# Fitting an antibody to an acidic, partly oily site on tryptophanase

How does a binder grip a surface where charged and oily side chains sit side by side? This site on Mycobacterium tryptophanase posed that problem: helices bearing aspartates, basic residues and hydrophobic groups, beside a proline-rich loop. Covering the oily parts can strip water from nearby charges, which then need new partners.

Target sequence: MSTSDEVTFAWALTTEAHELFTPRERAWICITLGAGDSTRVVEHLLNAIAKHELTLTDDLVDSAFDWFVGFMGTDKEPRLRALVKSLRSPPLTPPQTSADWLPRAQRVVRRVPRTR

Starting antibody Fv: VH: DVQLQESGPSLVKPSQTLSLTCSVTGDSSRSGSRSWIRKFPGNRLEYMGFVNYDGNANYNPSLKSRISITRDTSKNQYYLDLNSVTTEDTATYYCANRNGKYWGQGTLVTVSA VL: DIVLTQSPATLSVTPGNSVSLSCRASQSINYYIHWYQQKSHESPRLLIKYVDFLESGIPSRFSGSGSGTDFTLSINSVETEDFGMYFCQQRDRPLSTFGGGTKLEIK

Predicted starting complex, target first:
């Protein structure tokens, strides 16, 4: 179920983090998603978001935890656990650049992919 | 800070419709799914249903013939209507984000003749 | 419909002792279990999400474990502020359900 959900999540993160990336990096995101490696794109986006301390909506943070569930019990768990725990959401202020990416994040159904 | 507040009558007569409003402040994103939960006397929680951003809702099957959950995104409000109430519907009603992070204070609704 | 069965219904404890609260699901819910505390006259408060992620602001004496159908909330060295009701919730299905609750009370 969830490669399409993971792609939807990746696009929601890309919209949120748009200003962090050069046109070349955005092209890499598009190409890598098109090649079906959505897991690698999501991890890249979350690392960039965490590094720059960009706040996410509560719904996107919850989606990141749902994404992480697929890695519990794998060798990636310790690294990805630390990553999703580092994510921040604003208590008072909405994201300044995109008010309407929300239906995709809210419609993201539980992710299934257990990548190894 | 995100705040949710329930409002509506505290006393409703049997066979009437229970109507509650949840007002949300501090969250202008309007993105989250919004839920109604109730707590019966005896501390049992029942998840009643939720409404997403686009107005589509999901209801507890035990309530499906009587319940409506709707939202007005421009007012950042959402609503519970429960038809044909009985004394069995006496409970404290909560609005909450679907992820369980933010809850209103709750409102006690008593159904009594 | 997924039924969550919490046990015990009531747990009496002297402050300083540790306790474990059980939640069992009628079907596998993978890791989609969440735990709430509700004190008298308060709203439910999210403690733990996705089995073992402590919500911000929750004391580290709370922890969670389990997978599939059997889940545990543990409180190490119970404090007087911890008494109240505890509920588990599944969010593996679009429509969530709650357990029946465990009352934690002073012995």
């Amino acid at each position: 179920m969830s490669t399409s959900d993971e792609v939807t999540f990746a696009w929601a993160l890309t919209t949120e983090a748009h200003e962090l990336f050069t046109p070349r990096e955005r092209a890499w995101i598009c190409i890598t998603l098109g090649a079906g490696d959505s897991t690698r794109v999501v991890e890249h986006l979350l690392n960039a978001i965490a590094k720059h301390e960009l706040t996410l909506t509560d719904d996107l943070v919850d989606s990141a935890f749902d994404w992480f569930v697929g890695f519990m019990g794998t060798d990636k768990e310790p690294r990805l656990r630390a990553l999703v725990k580092s994510l921040r959401s604003p208590p008072l202020t909405p994201p300044q650049t995109s008010a309407d990416w929300l239906p995709r994040a809210q419609r993201v159904v539980r992710r299934v992919p257990r990548t190894r | 800070d995100v705040q949710l507040q329930e409002s509506g009558p505290s006393l409703v007569k049997p066979s009437q419709t229970l109507s509650l409003t949840c007002s949300v402040t501090g969250d202008s994103s309007r993105s989250g799914s919004r839920s109604w939960i109730r707590k019966f006397p005896g501390n049992r929680l029942e998840y009643m249903g939720f409404v997403n951003y686009d107005g589509n809702a999901n209801y507890n099957p035990s309530l499906k013939s009587r319940i409506s959950i709707t939202r007005d995104t421009s007012k950042n409000q959402y609503y519970l209507d429960l038809n044909s109430v009985t004394t069995e519907d006496t409970a404290t009603y909560y609005c909450a984000n679907r992820n369980g992070k933010y809850w209103g204070q709750g409102t006690l609704v008593t159904v009594s003749a | 419909d997924i039924v969550l069965t919490q046990s015990p219904a009531t747990l009496s404890v002297t402050p300083g002792n540790s306790v474990s609260l059980s939640c069992r699901a009628s079907q596998s819910i993978n890791y989609y279990i969440h735990w709430y505390q509700q004190k008298s006259h308060e709203s439910p408060r999210l403690l733990i999400k996705y089995v073992d992620f402590l919500e911000s602001g929750i004391p580290s004496r709370f922890s969670g474990s389990g997978s599939g159908t059997d889940f545990t909330l543990s409180i190490n060295s119970v404090e007087t502020e911890d008494f109240g009701m505890y509920f588990c919730q599944q969010r593996d299905r679009p429509l969530s359900t709650f357990g029946g609750g465990t009352k934690l009370e002073i012995k």

All structures and binding outcomes here came from computation, and none was measured. HC and LC mark the antibody's heavy and light chains, and unlabelled residues belong to the target. Numbering runs sequentially along each chain.

In the starting model, the light chain covered the hydrophobic patch around F65 and V69, while the heavy chain met D58, D59, D62 and L92. A script chose the substitutions, applying each round's to the best design so far.

## Round 1: LC Y50R

LC Y50R, in CDR-L2, was predicted to reduce affinity sharply compared with the starting design. The tyrosine had hydrogen-bonded to D62 while resting on F65 and V69, and the arginine variant had no reliable pose. Arginine can pair with aspartate, but it was probably a poor replacement for a ring on that oily surface.

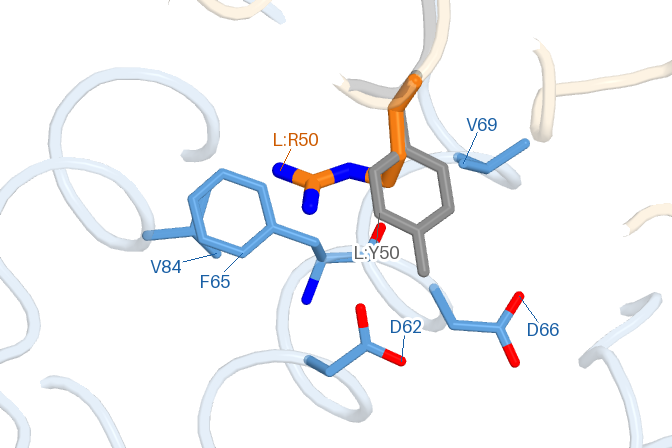
LC Y50R overlaid on the earlier pose near D62, F65 and V69, with the old side chain gray, the new one orange and target residues blue. In every panel, a dashed line is a polar contact in that particular model; only those that persist from model to model count as bonds in the text.

## Round 2: LC D52Y

The LC D52Y variant, modelled with the target, was seemingly a weaker binder. This CDR-L2 aspartate had formed a salt bridge with R81. Tyrosine found no lasting partner and the antibody adopted a different pose, suggesting that the charge pair helped hold it in place.

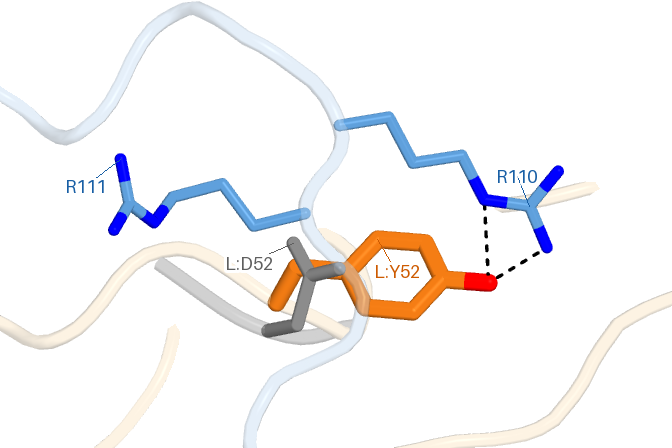
LC D52Y near R110 and R111, with the old binder overlaid on the new pose.

## Round 3: HC S33M

For HC S33M, in CDR-H1, the computed verdict was a loss. Neither serine nor methionine kept a stable contact with the target. The pose moved, but the contacts did not explain the decline.

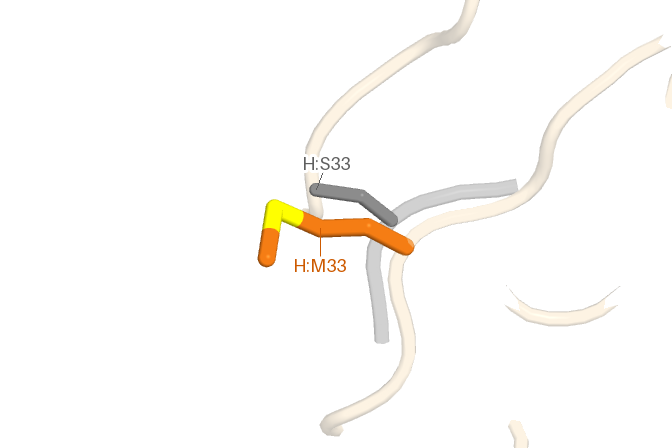
HC S33M, with the old binder overlaid on the new pose and no target residue close enough to draw.

## Round 4: HC G26N

HC G26N appeared to leave predicted binding essentially unchanged. The CDR-H1 glycine had no steady partner, and asparagine only grazed T93. As the pose shifted, HC Y102 stopped packing against D58. The substitution was not kept.

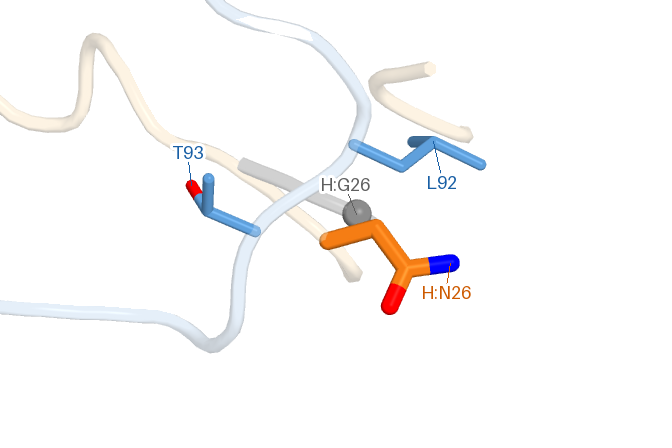
HC G26N beside L92 and T93.

## Round 5: HC R30Y

HC R30Y, also in CDR-H1, was predicted to roughly preserve affinity. Arginine had only brushed L102, and tyrosine made no persistent contact in the shifted pose, so there was apparently little to lose. The starting design remained the best so far.

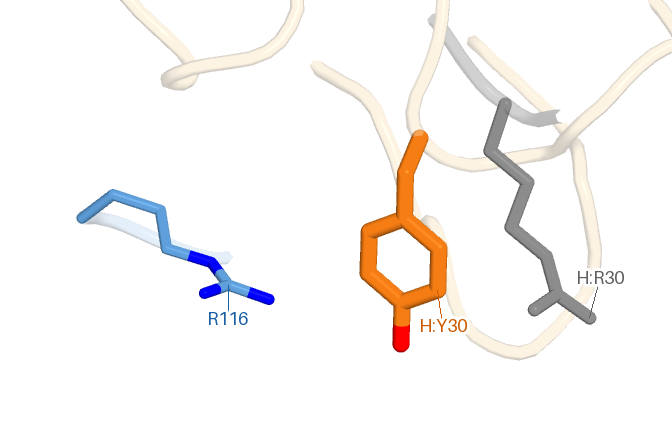
HC R30Y near R116, with the old binder overlaid on the new pose.

## Round 6: HC S29R

The modelled HC S29R variant was seemingly no different as a binder. Neither side chain at this CDR-H1 position engaged the target steadily. A shift brought HC Y102 against T93, LC Y50 against D62 and LC E55 against L92, without a clear benefit, and the variant was set aside.

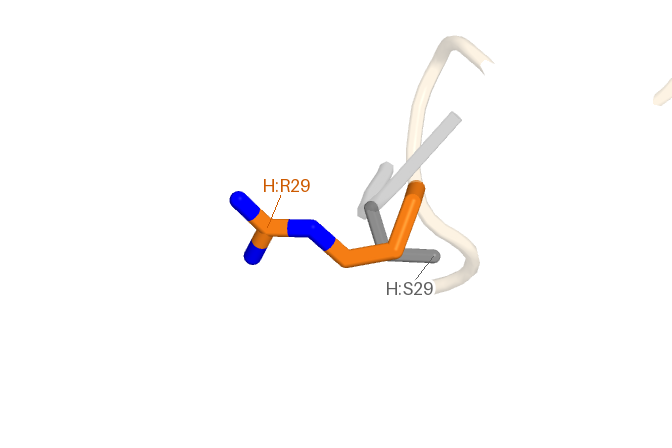
HC S29R, with the old binder overlaid on the new pose and no target residue in drawing range.

## Round 7: LC Y32K

For LC Y32K, in CDR-L1, the computed verdict was a gain. Tyrosine had hydrogen-bonded to D66 and packed against D66 and V69. In a shifted pose, lysine formed a salt bridge with D66 and still leaned on V69.

Lysine probably suited this boundary because its charged tip could meet the aspartate while its hydrocarbon stem covered the valine. This became the best design so far.

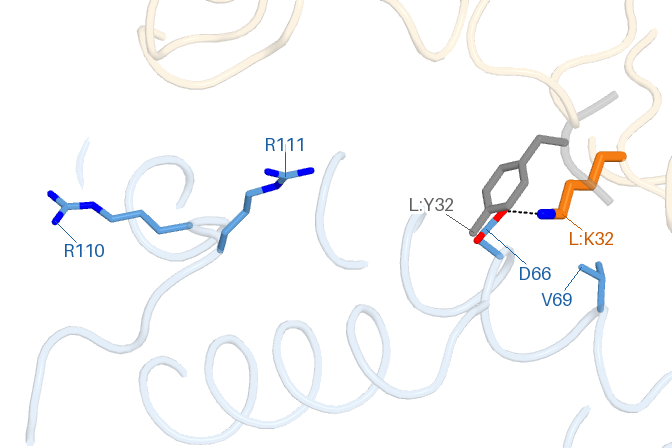
LC Y32K with D66, V69, R110 and R111.

## Round 8: LC K49W and LC R91Y

Together, LC K49W and LC R91Y appeared to impair predicted binding severely. At framework position LC 49, tryptophan kept lysine's contact with F65 and added V61. In CDR-L3, however, tyrosine gave up arginine's salt bridge to D62 and gained no stable contact.

The shifted pose also let HC K101 hydrogen-bond to the P90 backbone and LC E55 rest on L92. The broken salt bridge was a plausible cause of the drop, though neither substitution was tested alone.

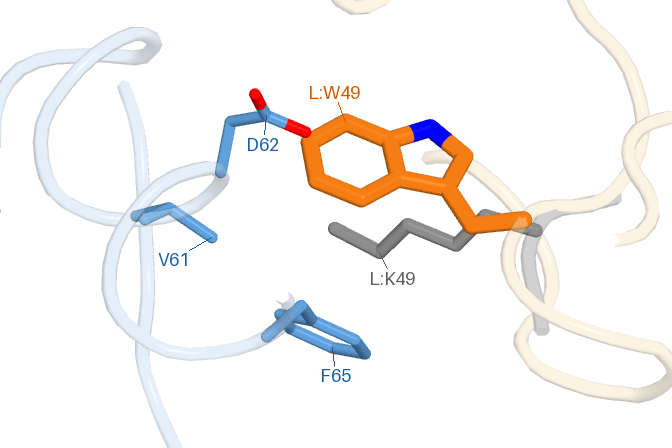
LC K49W near V61, D62 and F65, with the old binder overlaid on the new pose.

## Round 9: HC S29D and HC Y53P

HC S29D with HC Y53P was predicted to keep affinity near that of the best design so far. The CDR-H1 aspartate skimmed L92, where serine had no steady contact, and CDR-H2 position 53 engaged the target with neither residue. As the pose moved, HC V2 met L92 and HC K101 lost its packing against D58. Neither substitution was retained.

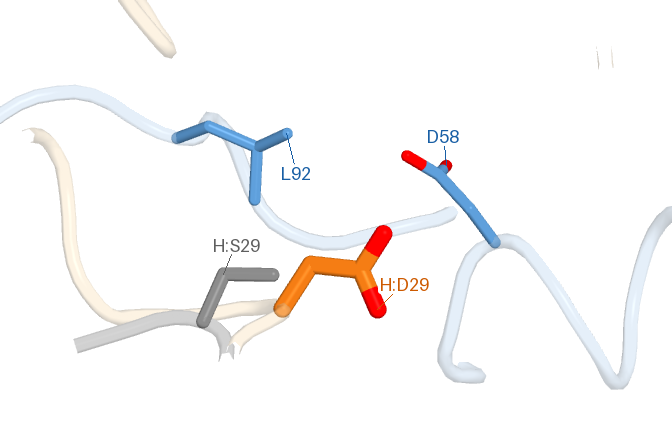
HC S29D near D58 and L92, with the old binder overlaid on the new pose.

## Round 10: HC R30L and LC Y31L

The variant carrying HC R30L and LC Y31L was seemingly a weaker binder in the model. HC 30 had no stable contact before or after. In CDR-L1, tyrosine had spanned V69 and M72, whereas leucine reached only M72. That reduced coverage may have mattered, despite a new salt bridge from HC D81 to R116 in the shifted pose, but the two substitutions' effects could not be separated.

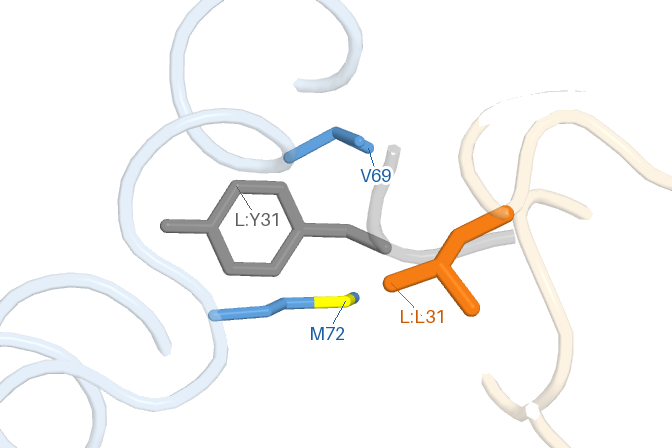
LC Y31L beside V69 and M72.

## Round 11: HC S28L

For HC S28L, the computed verdict was neutral. The pose shifted, but neither serine nor leucine at this CDR-H1 position held on to the target. The extra hydrophobic surface apparently had nothing to cover, and it was not carried forward.

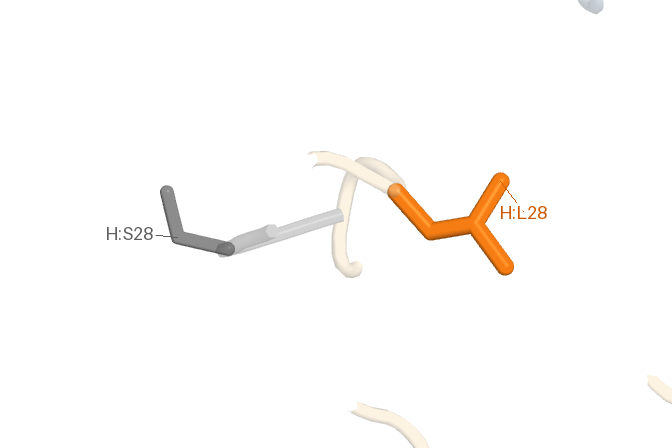
HC S28L, with the old binder overlaid on the new pose and no target residue near enough to show.

## Round 12: HC K101R

HC K101R, in CDR-H3, appeared to improve predicted binding. Lysine had packed against D58 and formed a salt bridge with it. Arginine did both, while also resting on L92 and hydrogen-bonding to the P90 backbone. Its broad guanidinium group probably helped it span helix and loop.

The accompanying shift added hydrogen bonds from the HC L4 backbone to Q96 and from HC N99 to D58, plus packing of HC Y102 against T93. HC K101R joined LC Y32K in the best design so far.

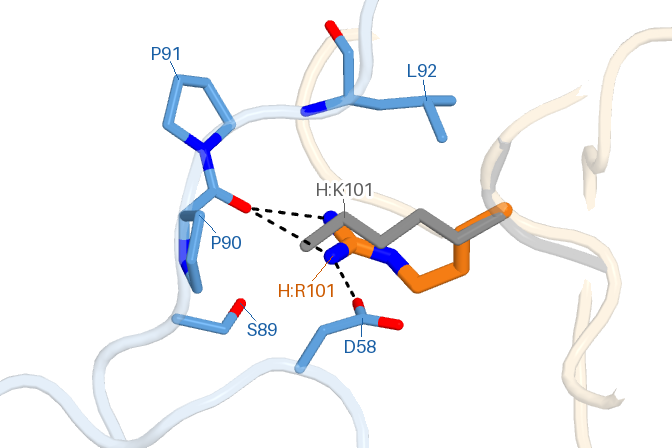
HC K101R near D58, P90 and L92, with the old binder overlaid on the new pose.

## Round 13: HC S31R

HC S31R, in CDR-H1, was predicted to leave affinity about the same. Serine had lightly touched D59, but arginine found no lasting partner despite its complementary charge. HC Y102 gained a hydrogen bond to the P91 backbone, and the best design so far stood.

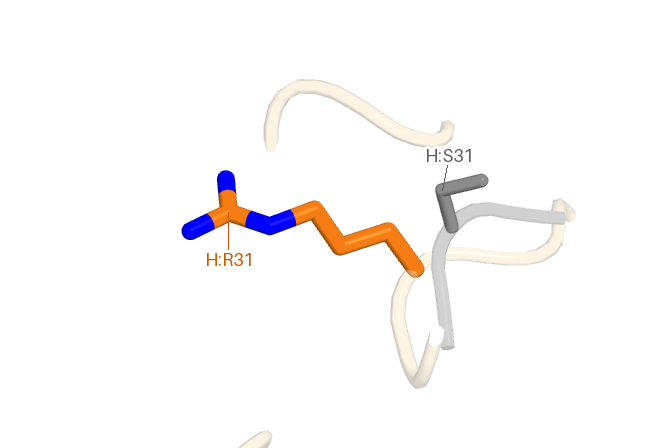
HC S31R, with no target residue close enough to draw.

## Round 14: HC G32D and HC N99S

The modelled variant with HC G32D and HC N99S was seemingly a stronger binder. In CDR-H1, glycine had by now only grazed D59. Aspartate packed against D58 and D59 and hydrogen-bonded to their backbones, which may have offset the repulsion between like charges. In CDR-H3, serine preserved asparagine's hydrogen bond to D58 and packing against D62.

The pose shifted, bringing HC D1 against P91 and L92 and giving HC V2 a backbone-to-backbone hydrogen bond with P91. Lost were the salt bridge from HC R101 to D58, the bond from HC L4 to Q96 and the packing of HC Y102 on T93. Both substitutions were kept, and neither could be credited alone.

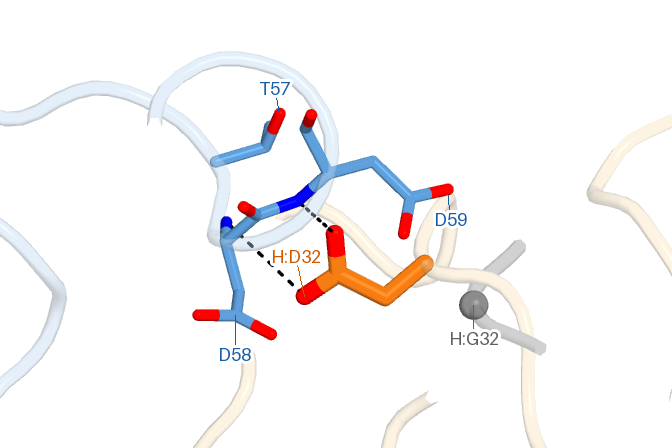
HC G32D beside T57, D58 and D59.

## Round 15: HC S29D and LC F53Q

For HC S29D with LC F53Q, the computed verdict was a heavy loss. The CDR-H1 serine had merely brushed T57, whereas the CDR-L2 phenylalanine had nestled among F65, F68, R81, V84 and K85. The variant yielded no trustworthy pose. Putting polar glutamine in that largely hydrocarbon-lined patch was the likelier cause, since HC S29D had been tolerated in round 9, albeit in a different combination.

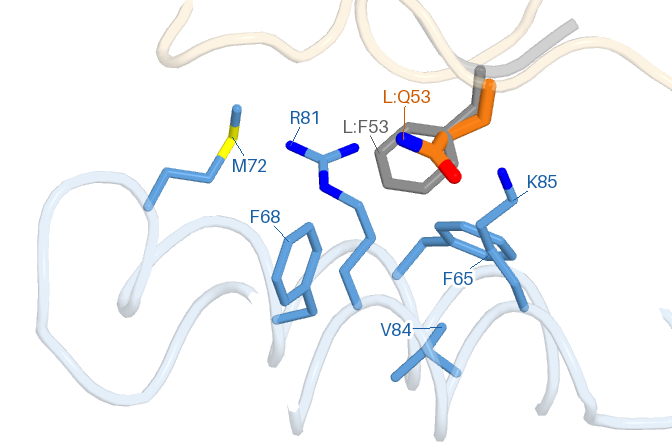
LC F53Q among F65, F68, M72, R81, V84 and K85.

## The resulting design

The overall best came from round 14 and carried LC Y32K, HC K101R, HC G32D and HC N99S. It was predicted to bind far better than the start, with a confidently modelled interface.

Final sequences: VH: DVQLQESGPSLVKPSQTLSLTCSVTGDSSRSDSRSWIRKFPGNRLEYMGFVNYDGNANYNPSLKSRISITRDTSKNQYYLDLNSVTTEDTATYYCANRSGRYWGQGTLVTVSA VL: DIVLTQSPATLSVTPGNSVSLSCRASQSINYKIHWYQQKSHESPRLLIKYVDFLESGIPSRFSGSGSGTDFTLSINSVETEDFGMYFCQQRDRPLSTFGGGTKLEIK

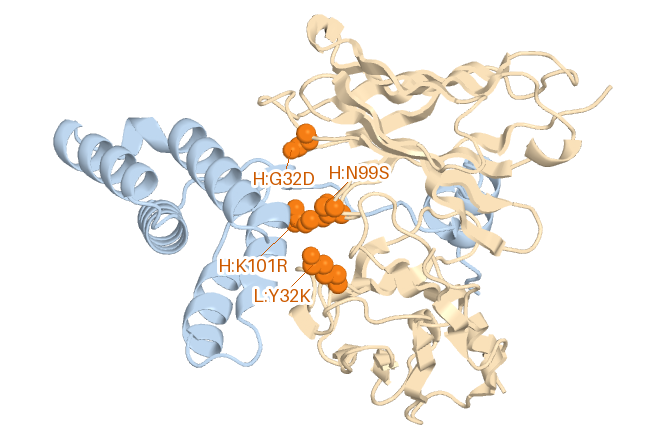
The whole final complex, with the target pale blue, the binder pale orange and side chains that differ from the start as orange spheres.

## What this target wants from a binder

The predictions favored aromatic rings over the hydrophobic patch: LC F53 against F65, F68 and V84, LC Y50 across F65 and V69 with a hydrogen bond to D62, and LC Y31 over V69 and M72. Around them, they favored matched charges, with LC K32 facing D66, LC R91 facing D62 and LC D52 facing R81.

On the heavy chain, they favored arginine at HC 101, which joined HC Y102, HC D1 and HC V2 in holding the loop from P90 to T93. D58 and D59 were met by small polar side chains: the jointly introduced HC D32 and HC S99, alongside HC S33 and HC N97.

Designs that replaced the contacting light-chain rings with non-aromatic residues fared worse in the models, except at LC 32, where lysine gained a salt bridge and kept its packing on V69. The predictions also argued against breaking the light chain's charge pairs or placing methionine at HC 33, and showed no benefit from the changes tried at HC 26 and HC 28 to 31.